User: The target is the mannitol/fructose-specific phosphotransferase system IIA component (Ntr-type) from Treponema.

Target sequence: MVLQQIFSENTIIMNLESESKDELFHEMVQKIVDACPAVDRKAALESLFSREEKMTTGIVYQVAIPHGVMDSIDTACGAVGISKKGIEYGSLDGNAVHYVFMFLFSADDNSGHLKALKELSCLLQKPDFTRKLSDASSPKEVLSLLRDTE

Starting nanobody, numbered sequentially: QVQLVESGGGLVQAGGSLRLSCTASGRDFSSYDMAWFRQAPGKERDRVSAIFVLFKFIWYHDSVKGRFTISRDNAKNTVYLQMNSLKPEDTAVYYCAAFNFTDDSSPEEDYYWGQGTQVTVSS

Structure prediction before any mutation:
């Protein structure tokens, strides 16, 4: 399970305070840097914004999957954020984003990159997944929901 | 390295229907996300609909939701846009595009574009 290697209790934010994409990237990158000190904040933000400029990663289900690739890390890092109030993200479906899965991938691990996004895609296709995220009461509970990719 | 050719455009009366086709040549058609865009004279190119392979998700712009249907046939390397209940506001050149949601190699536009097909809806 690649997702459980990327996320930890320390990188799960139960209620995001951000209201915009820019605030959100700074809020979540701070959480990643606190848990993964090898991650350079400025480089992470540059990678995430550069990818997001290509095409919004807010697609459907009130979900966004901001991601980027970094040369300076050996192991993928990430954060999960839940927003009760919603974030003005610029999603394709025009809806506010409530569930954010942020990834920073190692440039040296292309297979892990695709595998992580495929595992997340499988979870998102489950009919109750986002409801269970919004009902979760702790980071540990959120992390347990990421285990079942079947 | 995919090449796209659209067809099926034409002149139609309001309330009518057209089906656009976009045939791809090149490799790995089934792995590309596909979209339809349109551009009216003097306006910017706008996304109309998309199929995302990874998410198995189909998106429609609100202005066409319920009237247009995107679909793909991987055996024929073809994506379709069925356009029903056409309005004069739908008049545009329609472009097929291929892209990869997961491709992080470039921050700028890295769509592969077709040449476009004209759709004209008369009142």
């Amino acid at each position: 399970m690649v997702l459980q290697q990327i996320f930890s209790e320390n990188t799960i934010i139960m209620n995001l305070e951000s209201e915009s994409k820019d605030e959100l990237f700074h809020e979540m990158v701070q959480k990643i840097v606190d848990a993964c000190p090898a991650v350079d904040r400025k480089a992470a933000l540059e990678s995430l914004f550069s990818r997001e400029e290509k095409m919004t990663t807010g697609i459907v289900y009130q979900v966004a999957i901001p991601h980027g690739v970094m040369d300076s890390i050996d192991t993928a890092c990430g954060a999960v954020g839940i927003s009760k109030k919603g974030i003005e993200y610029g999603s394709l479906d025009g809806n506010a984003v409530h569930y954010v899965f942020m990834f920073l991938f190692s440039a040296d691990d292309n297979s892990g990159h695709l595998k992580a996004l495929k595992e997340l895609s499988c979870l998102l296709q489950k009919p109750d997944f986002t409801r269970k995220l919004s009902d979760a009461s702790s980071p540990k509970e959120v992390l347990s929901l990421l285990r079942d990719t079947e | 390295q995919v090449q796209l050719v659209e067809s099926g455009g034409g002149l139609v009366q309001a309330g009518g229907s057209l089906r656009l086709s976009c045939t791809a040549s090149g490799r790995d058609f089934s792995s590309y996300d596909m979209a339809w865009f349109r551009q009216a004279p003097g306006k910017e190119r706008d996304r109309v609909s998309a199929i995302f392979v990874l998410f198995k998700f189909i998106w429609y712009h609100d202005s066409v939701k319920g009237r247009f249907t995107i679909s793909r046939d991987n055996a024929k390397n073809t994506v379709y846009l069925q356009m029903n209940s056409l309005k004069p506001e739908d008049t545009a050149v329609y472009y097929c595009a291929a892209f990869n949601f997961t491709d992080d190699s470039s921050p700028e536009e890295d769509y592969y574009w077709g040449q476009g097909t004209q759709v004209t809806v008369s009142s």

Model: Every structure here is computed, and every verdict on binding comes from a predicted interface rather than a measurement.

User: The first round is L54D, in the binder's CDR2. What happens?

Model: L54D is predicted to bind more weakly. Leu54 rests against the target's helical Leu117, Lys118 and Ser121, with a backbone hydrogen bond to Ser121. The mutant cannot be placed reliably, so its contacts are unknown, but a carboxylate probably suits this partly nonpolar patch poorly. The starting design remains the parent sequence.

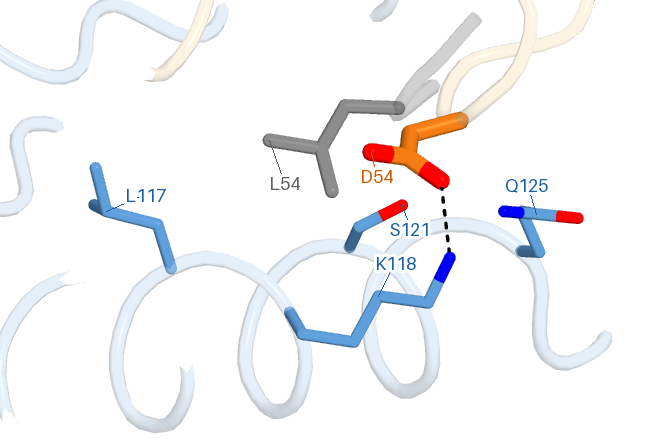
L54D near target Leu117, Lys118 and Ser121, with the old side chain gray, the new one orange and target residues blue. Throughout, dashed lines are the polar contacts of just the one model drawn; the text follows the consensus of the predictions, so the two can differ.

User: What about F55L and F57Q together, also in CDR2?

Model: The pair is predicted to destabilize the complex severely and is dropped. In the parent sequence, Phe55 touches target Ile59, Ile65, Ser121 and Leu124, while Phe57 covers Ile59 and Val60. No dependable arrangement emerges for the mutant. Lost hydrophobic contact is a plausible cause, though neither mutation can be blamed separately.

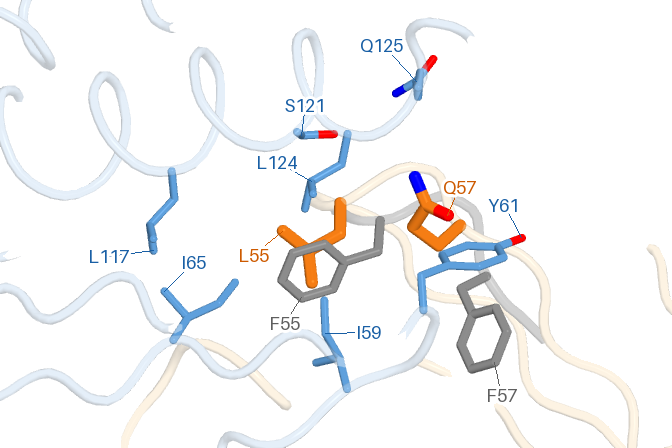
F55L and F57Q beside target Ile59, Ile65, Ser121 and Leu124.

User: And F57L alone?

Model: It is predicted to bind more weakly, so Phe57 stays. Leucine still reaches target Ile59 and Val60, but elsewhere binder Phe55 loses target Leu124, Lys56 loses Gln125 and Phe101 loses Ile59. New contacts from the binder's Arg47 and Thr102 apparently do not make up for this shift.

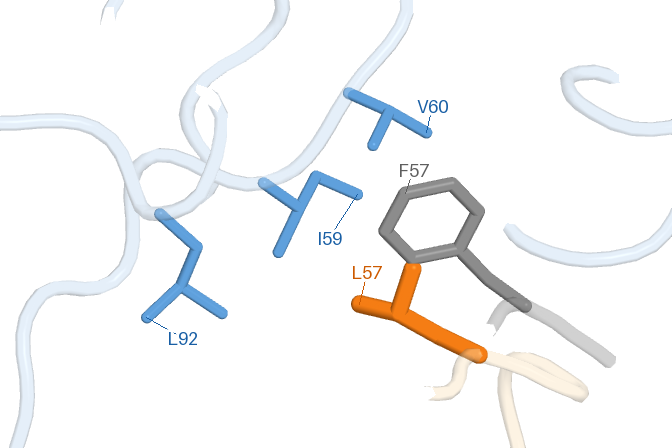
F57L with target Ile59, Val60 and Leu92.

User: In CDR3, how do F99L and D110Q fare?

Model: Together they are predicted to destabilize the complex, and neither is kept. Phe99 leans on target Met55, whereas Leu99 finds no lasting partner. Gln110 still touches target Lys54 but, being neutral, cannot form the salt bridge that Asp110 makes. Either loss could matter.

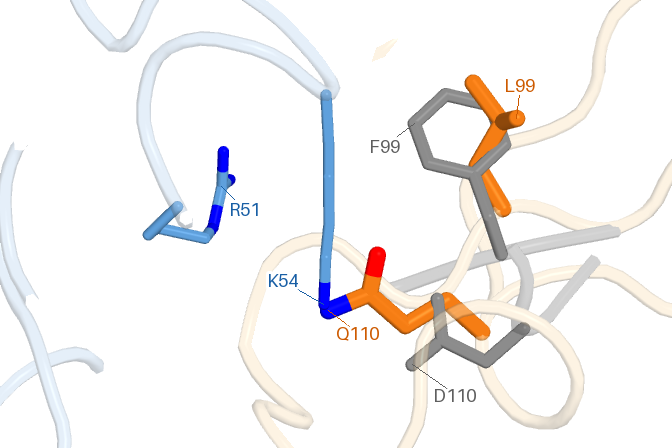
D110Q and F99L near target Arg51 and Lys54, with the old binder laid onto the new pose.

User: What does F101L do in the same loop?

Model: Predicted binding is essentially unchanged. Leucine keeps the backbone hydrogen bond to target Arg51 and the contacts with Ile59 and Ile65, giving up Thr57 and His67. This suggests that a sizeable aliphatic side chain can do much of the ring's work. The parent sequence retains Phe101.

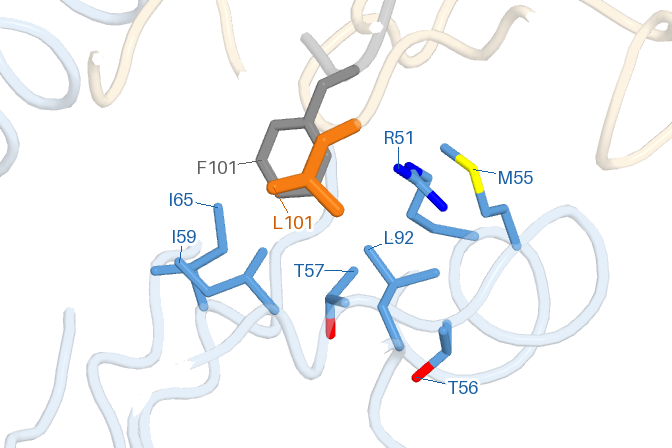
F101L among target Arg51, Thr57, Ile59 and Ile65.

User: Back in CDR2, what about F52H?

Model: This mutant is predicted to bind more weakly and is set aside. Phe52 spans target Met55, Ile59 and Leu92, but histidine reaches only Met55, which also loses its contact with binder Phe99. The smaller, more polar ring seems a poorer cover for that hydrophobic cluster.

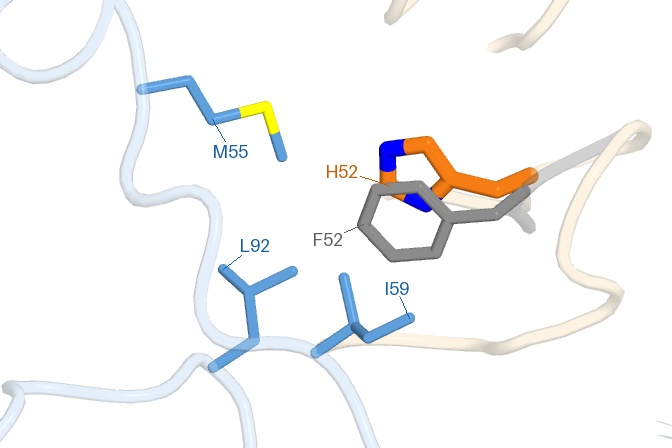
F52H against target Met55, Ile59 and Leu92.

User: This round combines F57L with F99D. What is the result?

Model: The combination is predicted to destabilize the complex, so the parent sequence stands. Leu57 holds target Val60 but not Ile59, and Asp99 gives up target Met55, an unlikely partner for a charge. Binder Phe101 also loses its backbone bond to target Arg51. Since F57L is unfavorable alone, the share due to F99D is unclear.

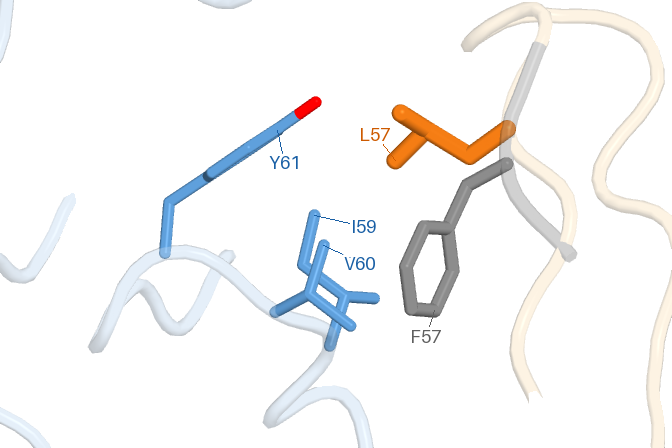
F57L beside target Ile59, Val60 and Tyr61.

User: How about F55Q in CDR2 with S106D in CDR3?

Model: That design is predicted to bind far more weakly and is discarded. Its position on the target is uncertain. Ser106 only grazes target Lys54 in the parent sequence, while Phe55 sits among largely nonpolar residues, so I suspect the polar glutamine, although this round does not isolate it.

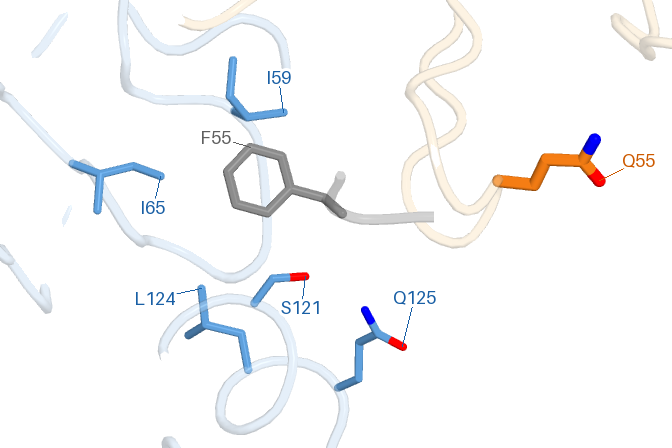
F55Q near target Ile59, Ile65 and Leu124, with the variant laid onto the earlier design's pose.

User: What follows from D104L, in CDR3?

Model: D104L is predicted to bind more tightly and becomes the parent sequence. Asp104 forms a salt bridge with target Arg51, hydrogen bonds to His67 and His113, and touches Val69. Leucine instead lies along Arg51 and Lys54, with a backbone bond to Lys54. Meanwhile, binder Ser105 takes over target His67 and Val69, and binder Glu109 gains a backbone bond to Lys54, though CDR2 loses contact with target Leu124 and Gln125. The loop appears to resettle, perhaps avoiding the cost of stripping water from a carboxylate.

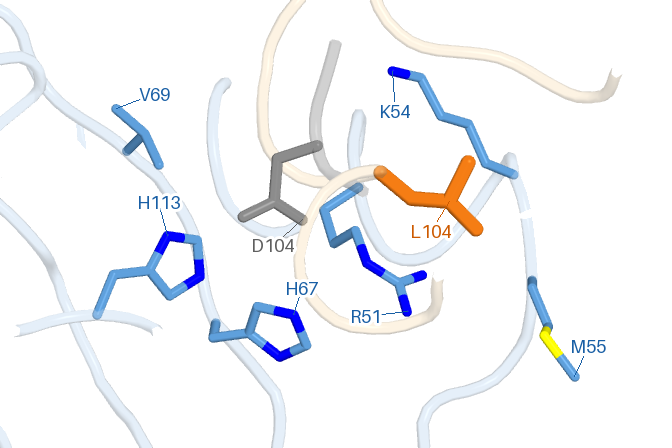
D104L with target Arg51, Lys54, His67, Val69 and His113.

User: On that background, what does L54F do in CDR2?

Model: It is predicted to destabilize the complex, so Leu54 is retained. The ring keeps target Leu117 and Ser121, trades Lys118 for Ile65, and the backbone adds a bond to Gln125. Over in CDR3, however, Leu104 lets go of target Arg51 and Lys54. The extra bulk may tilt the binder at that loop's expense.

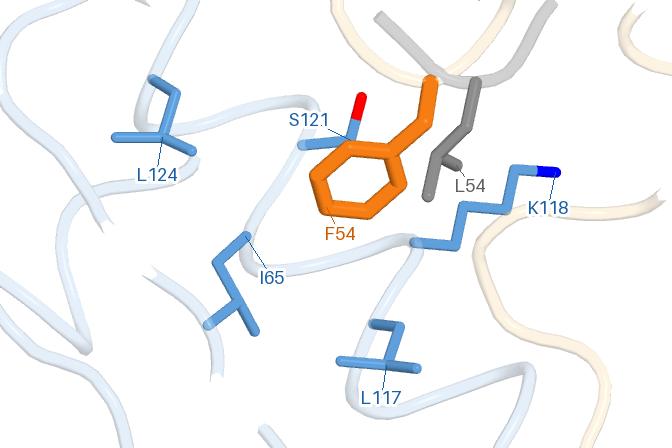
L54F among target Ile65, Leu117, Lys118 and Ser121.

User: And D110F, in CDR3?

Model: This mutation is predicted to stabilize the complex and joins D104L in the parent sequence. With Leu104 present, Asp110 no longer has a consistent target contact. Phenylalanine reaches target Arg51, Lys54 and Met55, probably using the methionine and the hydrocarbon stems of the basic residues as a nonpolar surface. Binder Leu104 also picks up target Phe105.

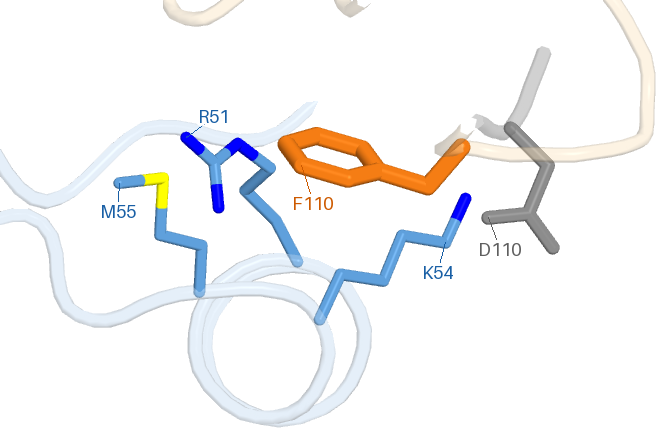
D110F beside target Arg51, Lys54 and Met55.

User: What about Y111V, next door?

Model: The mutant is predicted to bind much more weakly and is not carried forward. Tyr111 only brushes target Lys54 and Met55, and valine makes no persistent contact. So small a loss does not explain so large an effect; the tyrosine may support the shape of CDR3.

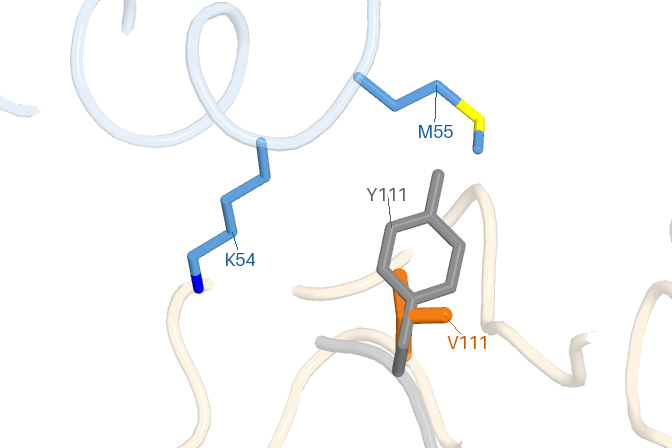
Y111V near target Lys54 and Met55.

User: How does F110Y compare with the parent sequence?

Model: It is predicted to bind about as tightly, and Phe110 stays. Tyrosine preserves the contacts with target Lys54 and Met55 and now meets Arg51 through a hydrogen bond. The shared ring seems to be what counts, with little net gain from the hydroxyl.

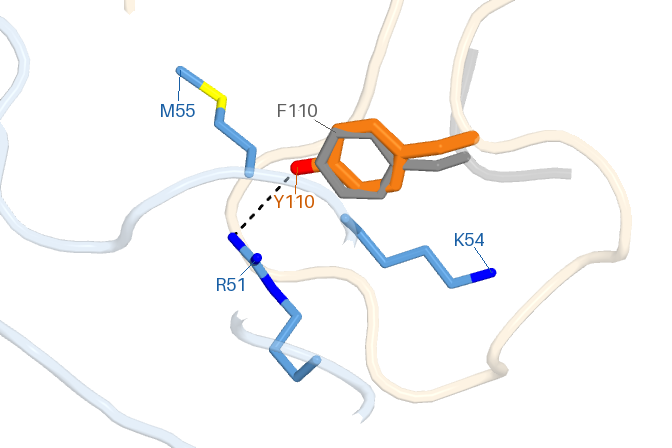
F110Y with target Arg51, Lys54 and Met55.

User: What happens with F55T and K56Q in CDR2?

Model: They are predicted to destabilize the complex greatly, and both are rejected. Thr55 gives up target Ile59, Ile65, Ser121 and Leu124, making only a backbone bond to Gln125. Binder residue 56 skims Gln125 before and after. The short, polar threonine is the likelier cause, though the two mutations are not separated.

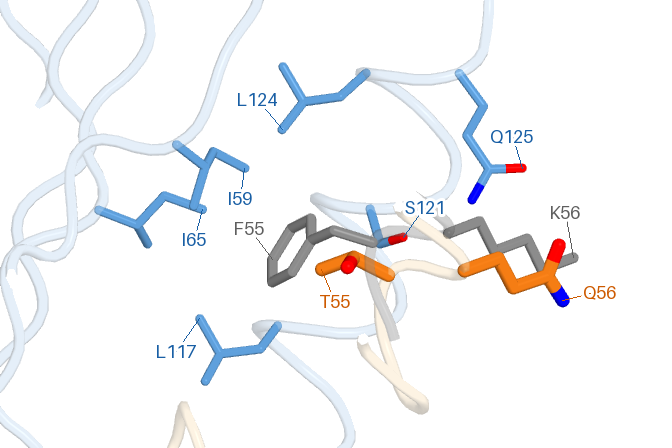
F55T and K56Q near target Ile59, Ile65, Leu124 and Gln125.

User: And F101V with Y111H, in CDR3?

Model: This pair is predicted to bind far more weakly, leaving the parent sequence as it is. Val101 keeps the backbone bonds to target Arg51 and His67 and the contact with Ile59, but loses Thr57. His111, like tyrosine, hardly meets the target. Farther off, binder Trp59 loses target Leu92 and binder Phe52 loses target Met55, suggesting a wider disturbance that either mutation could cause.

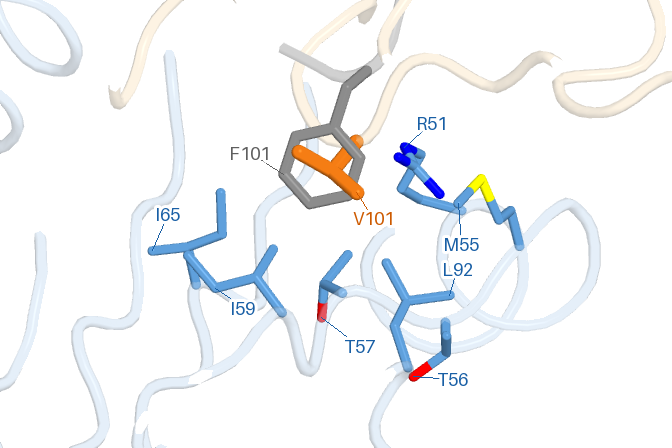
F101V among target Arg51, Thr57, Ile59 and Leu92.

User: What do F55M and F57V do in CDR2?

Model: Together they are predicted to stabilize the complex, and both enter the parent sequence. Their own contacts do not explain this: of the residues the rings touch, binder Met55 keeps only target Ile65, and Val57 only Val60. Elsewhere, binder Phe52 regains target Ile59, Thr102 reaches Leu114, and Asp103 adds a backbone bond to Arg51. Smaller nonpolar side chains may let the rest of the interface seat better, but neither mutation can take the credit alone.

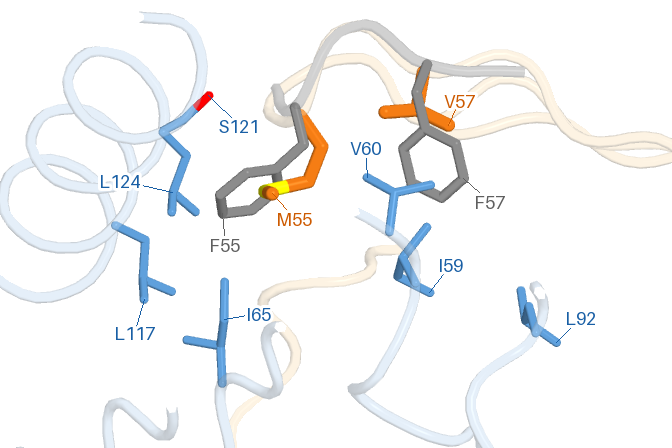
F55M and F57V beside target Ile59, Val60, Ile65 and Leu124.

User: Which design is best overall?

Model: The one carrying F55M, F57V, D104L and D110F. It is predicted to bind far more tightly than the starting nanobody, and its interface is modelled with confidence.

Final sequence: QVQLVESGGGLVQAGGSLRLSCTASGRDFSSYDMAWFRQAPGKERDRVSAIFVLMKVIWYHDSVKGRFTISRDNAKNTVYLQMNSLKPEDTAVYYCAAFNFTDLSSPEEFYYWGQGTQVTVSS

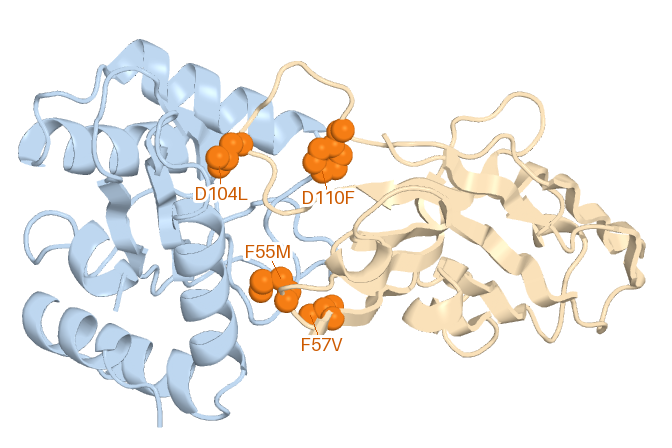
The whole final complex, with the target pale blue, the binder pale orange and side chains that differ from the start as orange spheres.

User: So what does this target want from a binder?

Model: The predictions favor nonpolar side chains of suitable size, supported by backbone hydrogen bonds. In CDR2, Phe52 covers target Met55, Ile59 and Leu92, Trp59 also engages Leu92, and Leu54 fits against target Leu117 and Lys118. At binder positions 55 and 57, methionine with valine is preferred to two phenylalanines, so larger is not always better.

In CDR3, they favor Phe99 against target Met55, phenylalanine or leucine at 101 near target Ile59, and Leu104, which ends up against target Val69, Phe105 and His113. Position 110 suits an aromatic ring over target Arg51, Lys54 and Met55. That basic patch does accept a salt bridge, from binder Asp103 to Lys54, yet hydrophobic residues outperform aspartate at both 104 and 110.

The predictions argue against aspartate or phenylalanine at binder position 54, histidine at 52 and leucine at 57. Polar residues at 55 and replacements of Phe99 also fare poorly, though they appear only in paired mutations. Finally, they favor keeping Tyr111, however little of the target it touches.